Mutating a minibinder against molybdenum cofactor biosynthesis protein B

The target is bacterial molybdenum cofactor biosynthesis protein B: MITLGILTISTSASKGDRIDSSGDIIKEVLCPPLFRVENYEVVPDGIDVIERKLRYWADRLKLNLVVTTGGTGLGHSDVTPEACKKVFDKEVPGLGEVMRAKTFEKTPLSMLSRSVAGIRKTTLIVSLPGSPKAVKECLEVIRPIIPHAIEILSNDRGHGG

The starting design is a minibinder of 69 residues: MERIIRGAERYMGRRIPRRYREELEEYVANFLEKNKGANWNEEEVEFFAEEAAEKILREHAEERRRRGQ

The predicted pose of the binder on its target:
């Protein structure tokens, strides 16, 4: 059972002006019995807000996996990768690389995605693009390795490692 | 605010010295104002109050060491 936090970064969705379709897709792909959504929040685009939610979910709630969606483009308000990098103890660059490579097969716009992944303590944090289609594509490529990654992180907690 | 500070002290396992309490309260108030676009429950605010208190205490201890006190 992998404990999952979903953080949607969208100012319009945080105000209730838009439905969070990307968050729904994350729940659909990362579903029971393997995954259990423990937390789901929609927050506005802001480095401080994103950083603090990620730290709380990793440090206090100790979720196995946190998946974010949104804020990975080139716009002025796209700050999710910068917030994530402030939180990471270690980057996991291969996850970002494979997400861009697989979505590139569908669109060259994947080259402009600044999605990142990393580890904070025993939590894996993966930052996804904002569009529902890109979220599904990215998750389908990385989902198969997630259980193994979480197993490694859980065994390194001081009992198994 | 009192509940937030007491929650932070519980997690830290120590009391926050009175001389730093105003600095901590100002930090929490500024955090909430800057981030009012998101929802923050008491446990989250307590967690960040704890982190801020630890940083404040560390920084002042380092300053005293440099001054030879």
């Amino acid at each position: 059972m992998i404990t999952l936090g979903i953080l949607t970064i969208s100012t319009s969705a945080s105000k209730g002006d838009r439905i969070d379709s990307s968050g729904d897709i994350i729940k659909e792909v990362l579903c029971p019995p393997l995954f259990r959504v423990e937390n789901y929040e929609v927050v506005p685009d802001g480095i401080d807000v994103i950083e603090r939610k990620l730290r709380y979910w990793a440090d206090r709630l100790k979720l196995n996996l946190v998946v974010t969606t949104g804020g990975t483009g080139l716009g002025h308000s796209d700050v999710t990768p910068e917030a994530c990098k402030k939180v990471f103890d270690k980057e996991v660059p291969g996850l970002g690389e494979v997400m861009r490579a697989k979505t590139f097969e569908k669109t060259p716009l994947s080259m402009l995605s600044r999605s990142v992944a990393g580890i904070r303590k025993t939590t894996l944090i993966v930052s996804l693009p904002g569009s529902p289609k890109a979220v599904k594509e990215c998750l389908e490529v990385i989902r198969p390795i997630i259980p193994h990654a979480i197993e490694i992180l859980s065994n390194d907690r001081g009992h198994g490692g | 605010m009192e509940r937030i500070i007491r929650g932070a002290e519980r997690y830290m396992g120590r009391r926050i010295p009175r001389r730093y309490r105003e600095e901590l309260e100002e930090y929490v108030a500024n955090f909430l104002e800057k981030n009012k676009g998101a929802n923050w429950n008491e446990e989250e605010v307590e967690f960040f109050a704890e982190e801020a208190a630890e940083k404040i205490l560390r920084e002042h201890a380092e300053e005293r060491r440099r001054r030879g006190q």

The site is mostly helical and rich in charge. The target presents basic Arg52, Lys53, Arg55 and Arg60, acidic Glu41, Asp48 and Asp59, and packing surfaces on Val43, Val49 and Tyr56. The binder meets them mainly with its second and third helices and the loop between. Every structure and binding outcome here is a computational prediction, not a measurement. Each round mutates the baseline, meaning the best design so far.

How does mutating the binder's phenylalanine 31 to histidine change binding? It leaves predicted binding about as it is, and Phe31 stays. On helix 2, either ring lies against target Arg52, and histidine adds a hydrogen bond to target Asp48. That gain may be offset elsewhere, as binder Tyr27 loses its hydrogen bond to Arg52 and binder Glu51 its salt bridge to target Arg55.

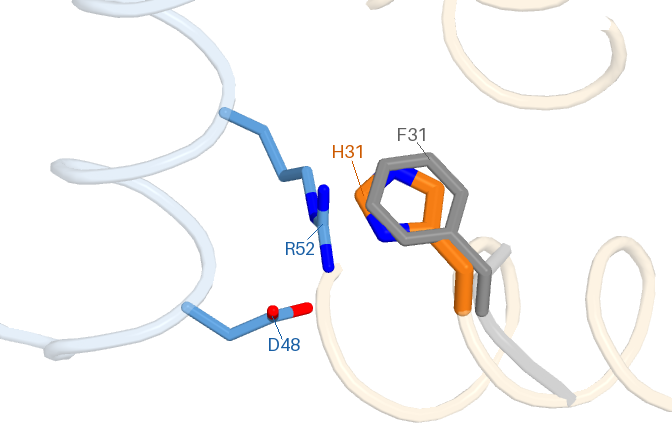
Phenylalanine 31 (old side chain, gray) to histidine (new, orange), with target Asp48 and Arg52 in blue. These views use one predicted model apiece and draw its polar contacts as dashes; the text counts only contacts that most of the models share.

Would changing glutamate 50 to tyrosine cost the binder its grip? No, its predicted grip stays about the same, and the baseline stands. This helix 3 position gives up a salt bridge with target Arg60, and tyrosine finds no lasting contact. Binder Glu43 pairs with Arg60 instead, which may compensate.

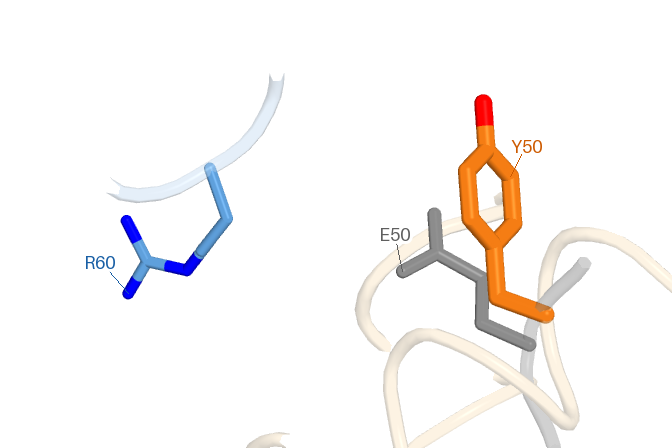
Glutamate 50 to tyrosine, with target Arg60.

Is glutamate 50 to arginine an upgrade? No, it is predicted to be a large downgrade, with no reliable placement on the target. Since tyrosine is tolerated here, losing the salt bridge seems an insufficient explanation. Repulsion from target Arg60 is the likelier cause.

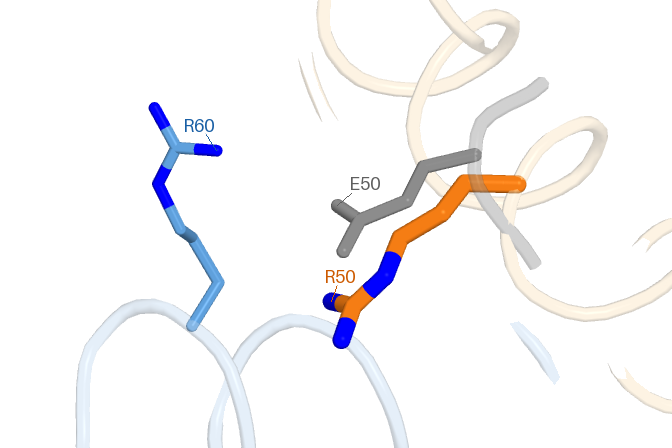
Glutamate 50 to arginine, beside target Arg60.

Is glutamate 44 to aspartate a good or bad idea for binding? A bad one, as predicted binding drops sharply and the docking becomes uncertain. On helix 3, Glu44 pairs with target Lys53 and rests on Tyr56, close to the target's like-charged Glu41. Aspartate keeps the charge but is a carbon shorter, so it may fall short of the helpful partners.

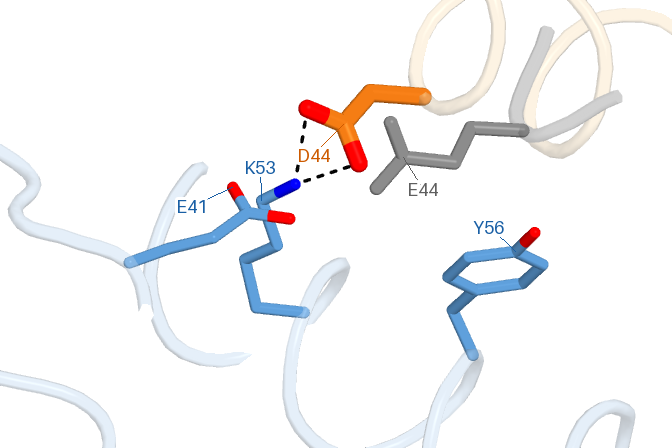
Glutamate 44 to aspartate, with target Glu41, Lys53 and Tyr56.

What happens to binding on changing phenylalanine 48 to aspartate? It is predicted to fall steeply, and no dependable complex emerges. Phe48, on helix 3, lies against target Arg52 and Tyr56. An acid might seem a natural partner for arginine, but this position apparently needs nonpolar bulk.

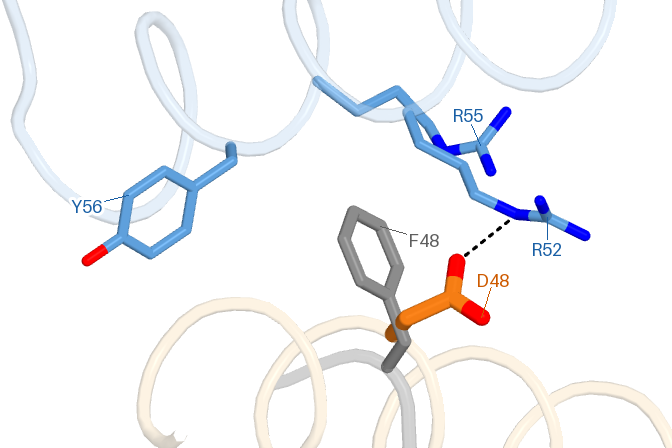
Phenylalanine 48 to aspartate, with target Arg52, Arg55 and Tyr56.

With phenylalanine 31 to leucine and alanine 38 to leucine, does the binder hold on as well as before? No, it is predicted to hold less well, and its placement is unclear. Phe31 covers target Arg52, while Ala38 in the loop fits against target Val43 and Val49. Losing the ring or crowding the valines could each be responsible.

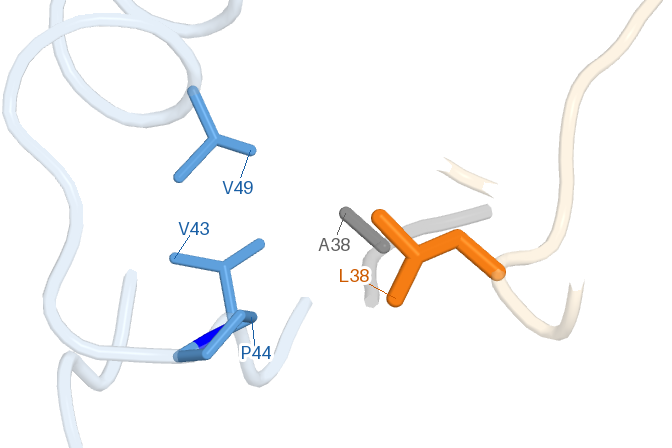
Alanine 38 to leucine, with target Val43, Pro44 and Val49.

How does glutamate 44 to glutamine change binding? It boosts predicted binding, and this variant becomes the baseline. Gln44 still rests on target Tyr56 and now hydrogen-bonds to both Glu41 and Lys53 of the target. The neutral amide keeps glutamate's reach and can both donate and accept hydrogen bonds, so relief from the neighboring acid probably outweighs the lost salt bridge.

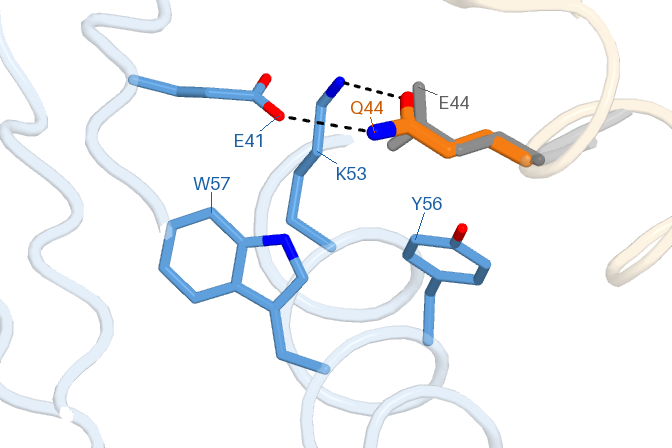
Glutamate 44 to glutamine, among target Glu41, Lys53, Tyr56 and Trp57.

Would glycine 37 to tyrosine, together with glutamate 51 to phenylalanine, loosen the binder's grip? Yes, its predicted grip loosens greatly, leaving no trustworthy arrangement. Gly37 in the loop only grazes target Pro44, whereas Glu51 on helix 3 forms salt bridges with target Arg52 and Arg55. Phenylalanine cannot replace those bridges, though this round does not separate the two mutations.

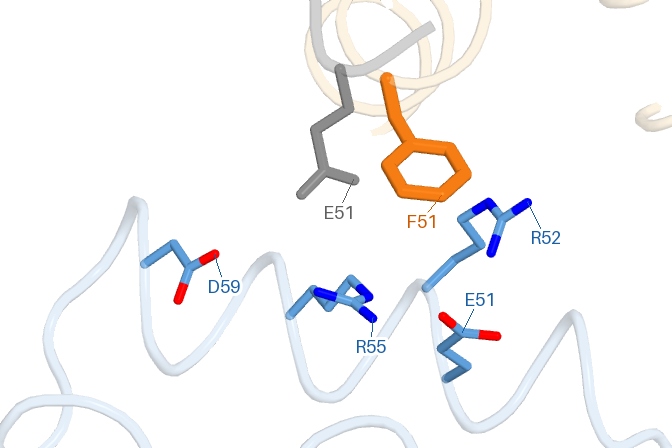
Binder glutamate 51 to phenylalanine, with the target's own Glu51, Arg52, Arg55 and Asp59.

Is glutamine 44 to tyrosine plus phenylalanine 48 to leucine an upgrade? No, it is a severe downgrade in the prediction, which settles on no clear complex. Tyrosine probably cannot reproduce glutamine's bonds to target Glu41 and Lys53, and leucine may fit differently against target Arg52. Either could contribute.

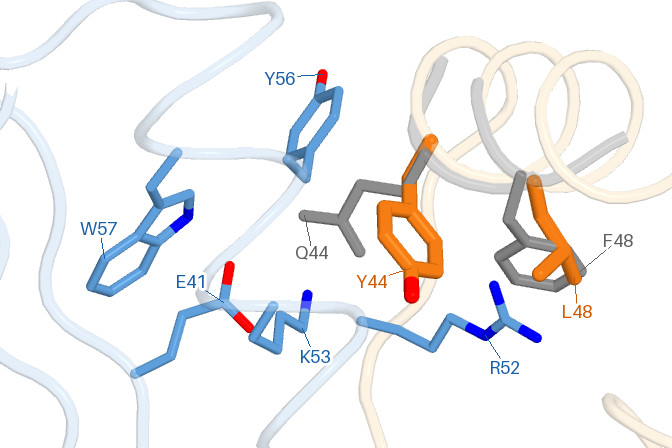
Glutamine 44 to tyrosine and phenylalanine 48 to leucine, with target Glu41, Arg52, Lys53 and Tyr56.

Is tyrosine 11 to lysine with glutamate 43 to aspartate a good or bad idea? A good one, as predicted affinity rises, and both mutations enter the baseline. On helix 3, Asp43 keeps the hydrogen bond and packing with target Tyr56 and adds a salt bridge to target Arg60. On helix 1, Lys11 gives up tyrosine's hydrogen bond and packing with Arg60 and brings a like charge near it. The new bridge looks the likelier benefit, but neither mutation is tested alone.

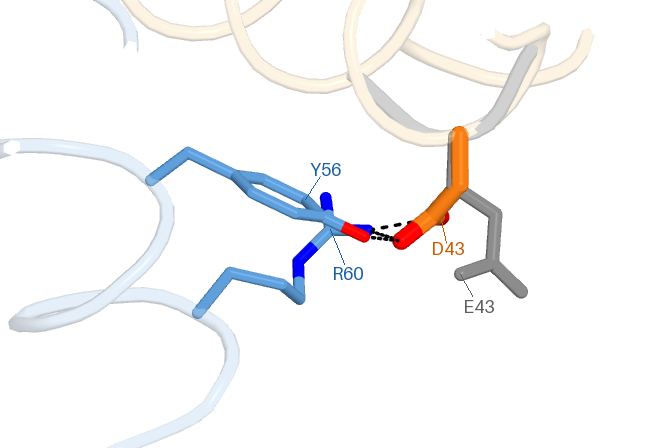
Glutamate 43 to aspartate, with target Tyr56 and Arg60.

What happens with phenylalanine 31 to tyrosine and aspartate 43 to tyrosine? Predicted binding goes far down, and the binder has no convincing position. Tyrosine at 43 removes the charge that pairs with target Arg60, while at 31 it adds a hydroxyl where the ring meets target Asp48 and Arg52. The damage could come from either.

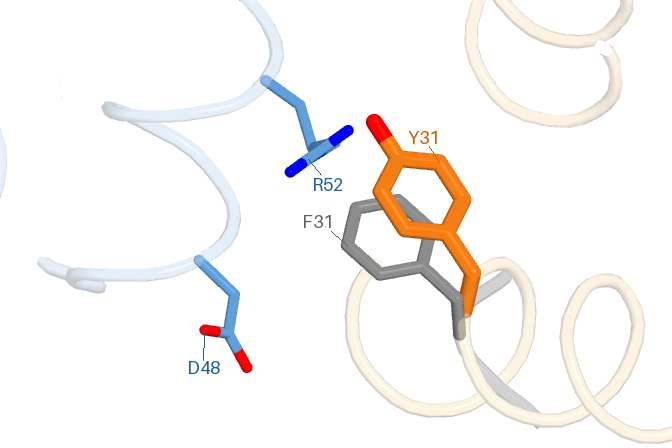
Phenylalanine 31 to tyrosine, overlaid on the baseline's pose, with target Asp48 and Arg52.

After alanine 29 to arginine and phenylalanine 48 to isoleucine, does the binder still hold on as well? Yes, it is predicted to hold even better, and both mutations are carried forward. Position 29, on helix 2, has no persistent target contact before or after. Ile48 sits against target Arg52 as phenylalanine does, and binder Tyr27 regains a hydrogen bond to that arginine. A subtle change of fit may help, but the contacts do not show which mutation matters.

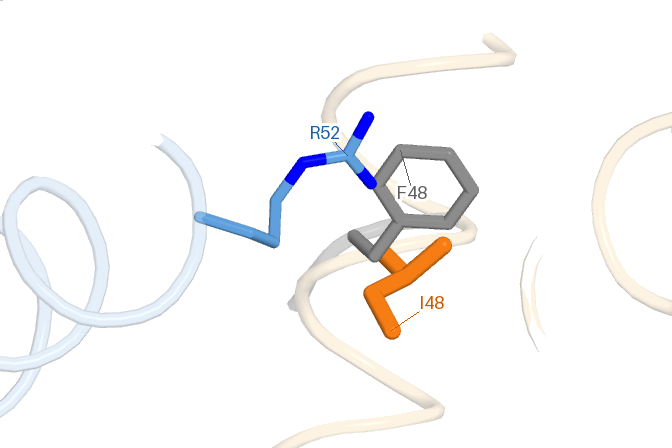
Phenylalanine 48 to isoleucine, beside target Arg52.

How do phenylalanine 47 to glutamate and glutamate 51 to aspartate change binding? They erode predicted binding badly, and the docking is unresolved. Phe47, on helix 3, spreads across target Arg52, Arg55, Tyr56, Asp59 and Arg60. Glutamate probably cannot replace that broad packing, and the shorter acid at 51 may also struggle to reach Arg52 and Arg55.

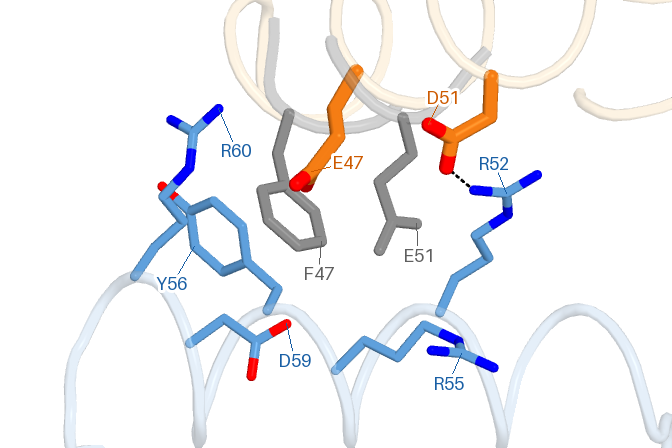
Phenylalanine 47 to glutamate and glutamate 51 to aspartate, with target Arg52, Arg55, Tyr56, Asp59 and Arg60.

Would glutamate 51 to asparagine weaken the grip? Yes, the predicted grip becomes much weaker, with no reliable bound structure. Asparagine removes a like charge near target Asp59, but it is shorter and cannot form salt bridges with target Arg52 and Arg55. Here the attractions seem to matter more than the repulsion.

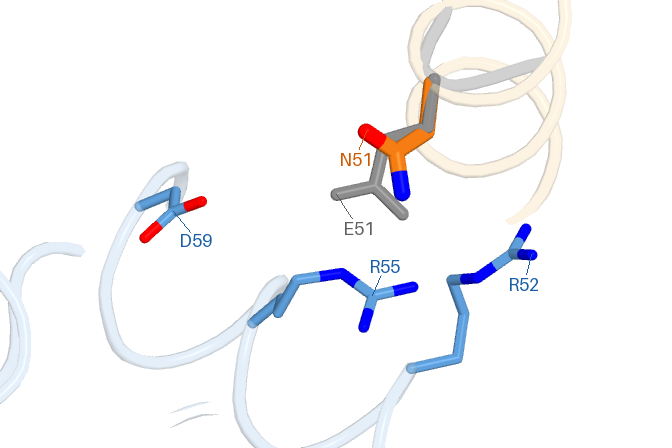
Glutamate 51 to asparagine, overlaid on the baseline's pose, with target Arg52, Arg55 and Asp59.

Is glycine 37 to tyrosine, on its own, an upgrade? No, it is a predicted downgrade. Both residues merely brush target Ser14 and Pro44, so the contacts do not explain the loss. The loop may need a backbone shape that glycine adopts more easily.

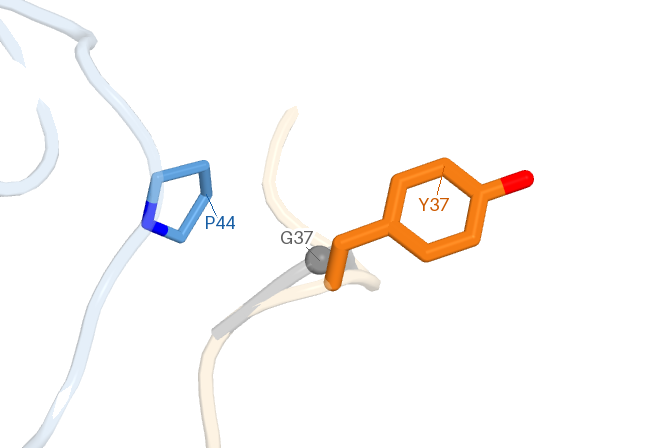
Glycine 37 to tyrosine, near target Pro44.

Is asparagine 41 to tryptophan with glutamate 46 to tryptophan a good or bad idea? A bad one, since predicted binding drops. Loop position 41 trades a glancing contact with target Tyr56 for one with target Glu41, and position 46 on helix 3 loses its faint touch on target Arg60. Binder Ile48 also comes away from target Arg52, suggesting that the added bulk disturbs the fit.

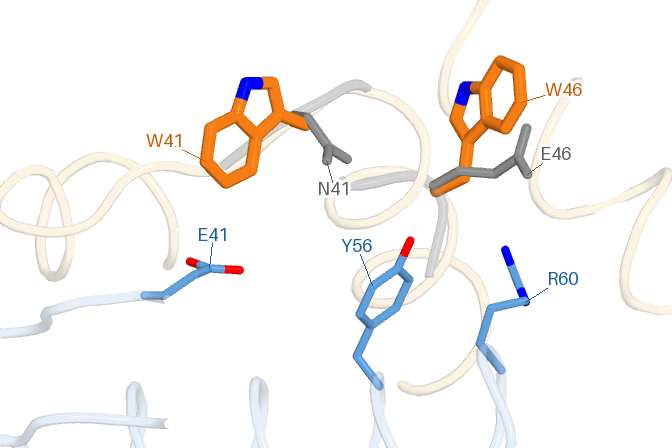
Asparagine 41 and glutamate 46 to tryptophan, with target Glu41, Tyr56 and Arg60.

What happens to binding with aspartate 43 to leucine? It is expected to go down. Leucine only skims target Tyr56 and loses both the hydrogen bond to it and the salt bridge to target Arg60, which suggests that this position earns its place through polar bonds.

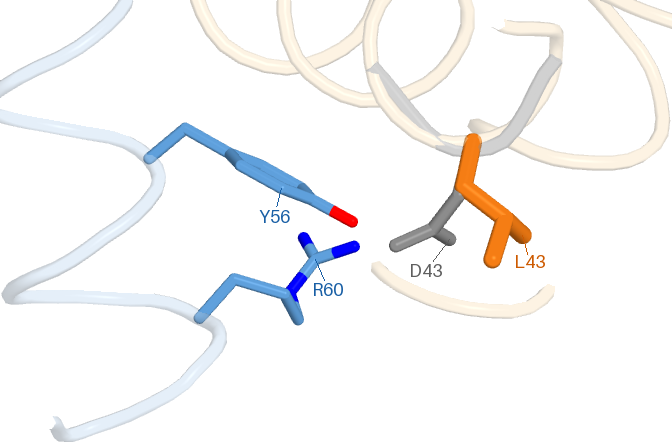
Aspartate 43 to leucine, with target Tyr56 and Arg60.

Does the glutamine 44 to valine variant hold on as well as the baseline? No, it is predicted to hold far less well. Valine still lies against target Tyr56, but the hydrogen bonds to target Glu41 and Lys53 are gone. Packing alone appears insufficient here.

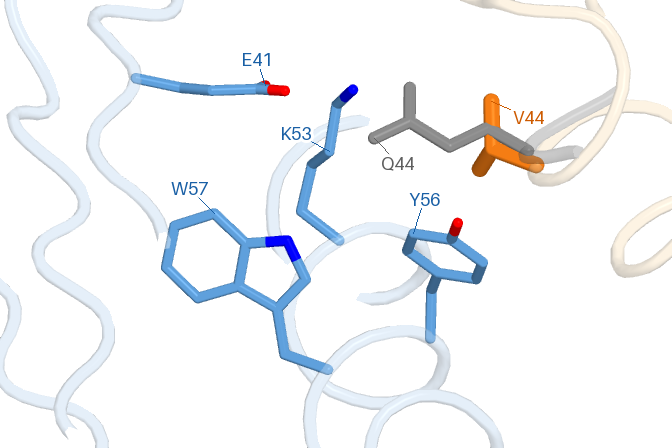
Glutamine 44 to valine, among target Glu41, Lys53, Tyr56 and Trp57.

How does glutamate 51 to lysine change binding? It erodes predicted binding severely and leaves the binder's placement in doubt. Lysine could in principle pair with target Asp59, but it probably turns the salt bridges with target Arg52 and Arg55 into repulsion.

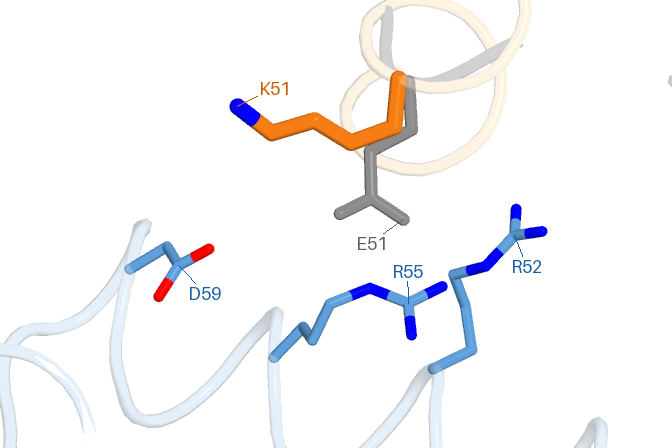
Glutamate 51 to lysine, overlaid on the baseline's pose, with target Arg52, Arg55 and Asp59.

The best design overall carries Lys11, Arg29, Asp43, Gln44 and Ile48. It has a confidently modelled interface and is predicted to bind far better than the start.

Its sequence is: MERIIRGAERKMGRRIPRRYREELEEYVRNFLEKNKGANWNEDQVEFIAEEAAEKILREHAEERRRRGQ

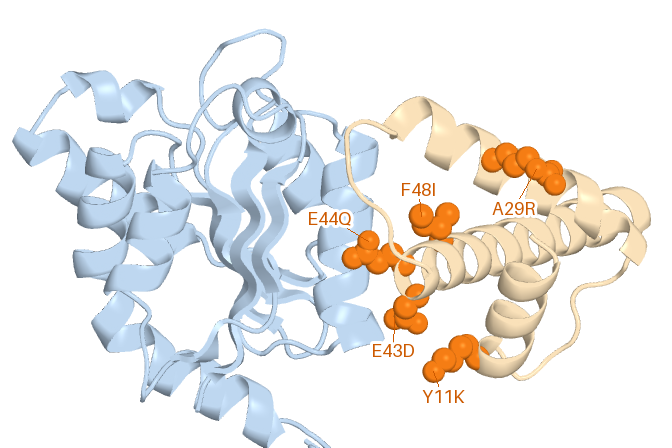
The final complex, with the target pale blue, the binder pale orange and the side chains that differ from the start as orange spheres.

Against this target, the predictions favor a binder whose third helix offers acids to the arginines. Binder Glu51 pairs with target Arg52 and Arg55, and every variant replacing it fares far worse. Binder Asp43 and Glu50 meet target Arg60, with Asp43 also bonding to target Tyr56 and Glu50 appearing more dispensable. At binder position 44, glutamine is the best residue tried, linking target Glu41 and Lys53.

The predictions also favor nonpolar packing around these bonds, from the broad ring of binder Phe47, a hydrophobic residue such as isoleucine at 48, and phenylalanine or histidine at 31. In the loop, binder Ala38 and Trp40 cover target Val49, and nearby binder Lys34 pairs with target Asp48, though none of these three is tested alone. The changes to avoid are positive charge at binder positions 50 or 51, an acid at 48, a shorter or nonpolar side chain at 44, loss of the acid at 43, and added bulk in and around the loop.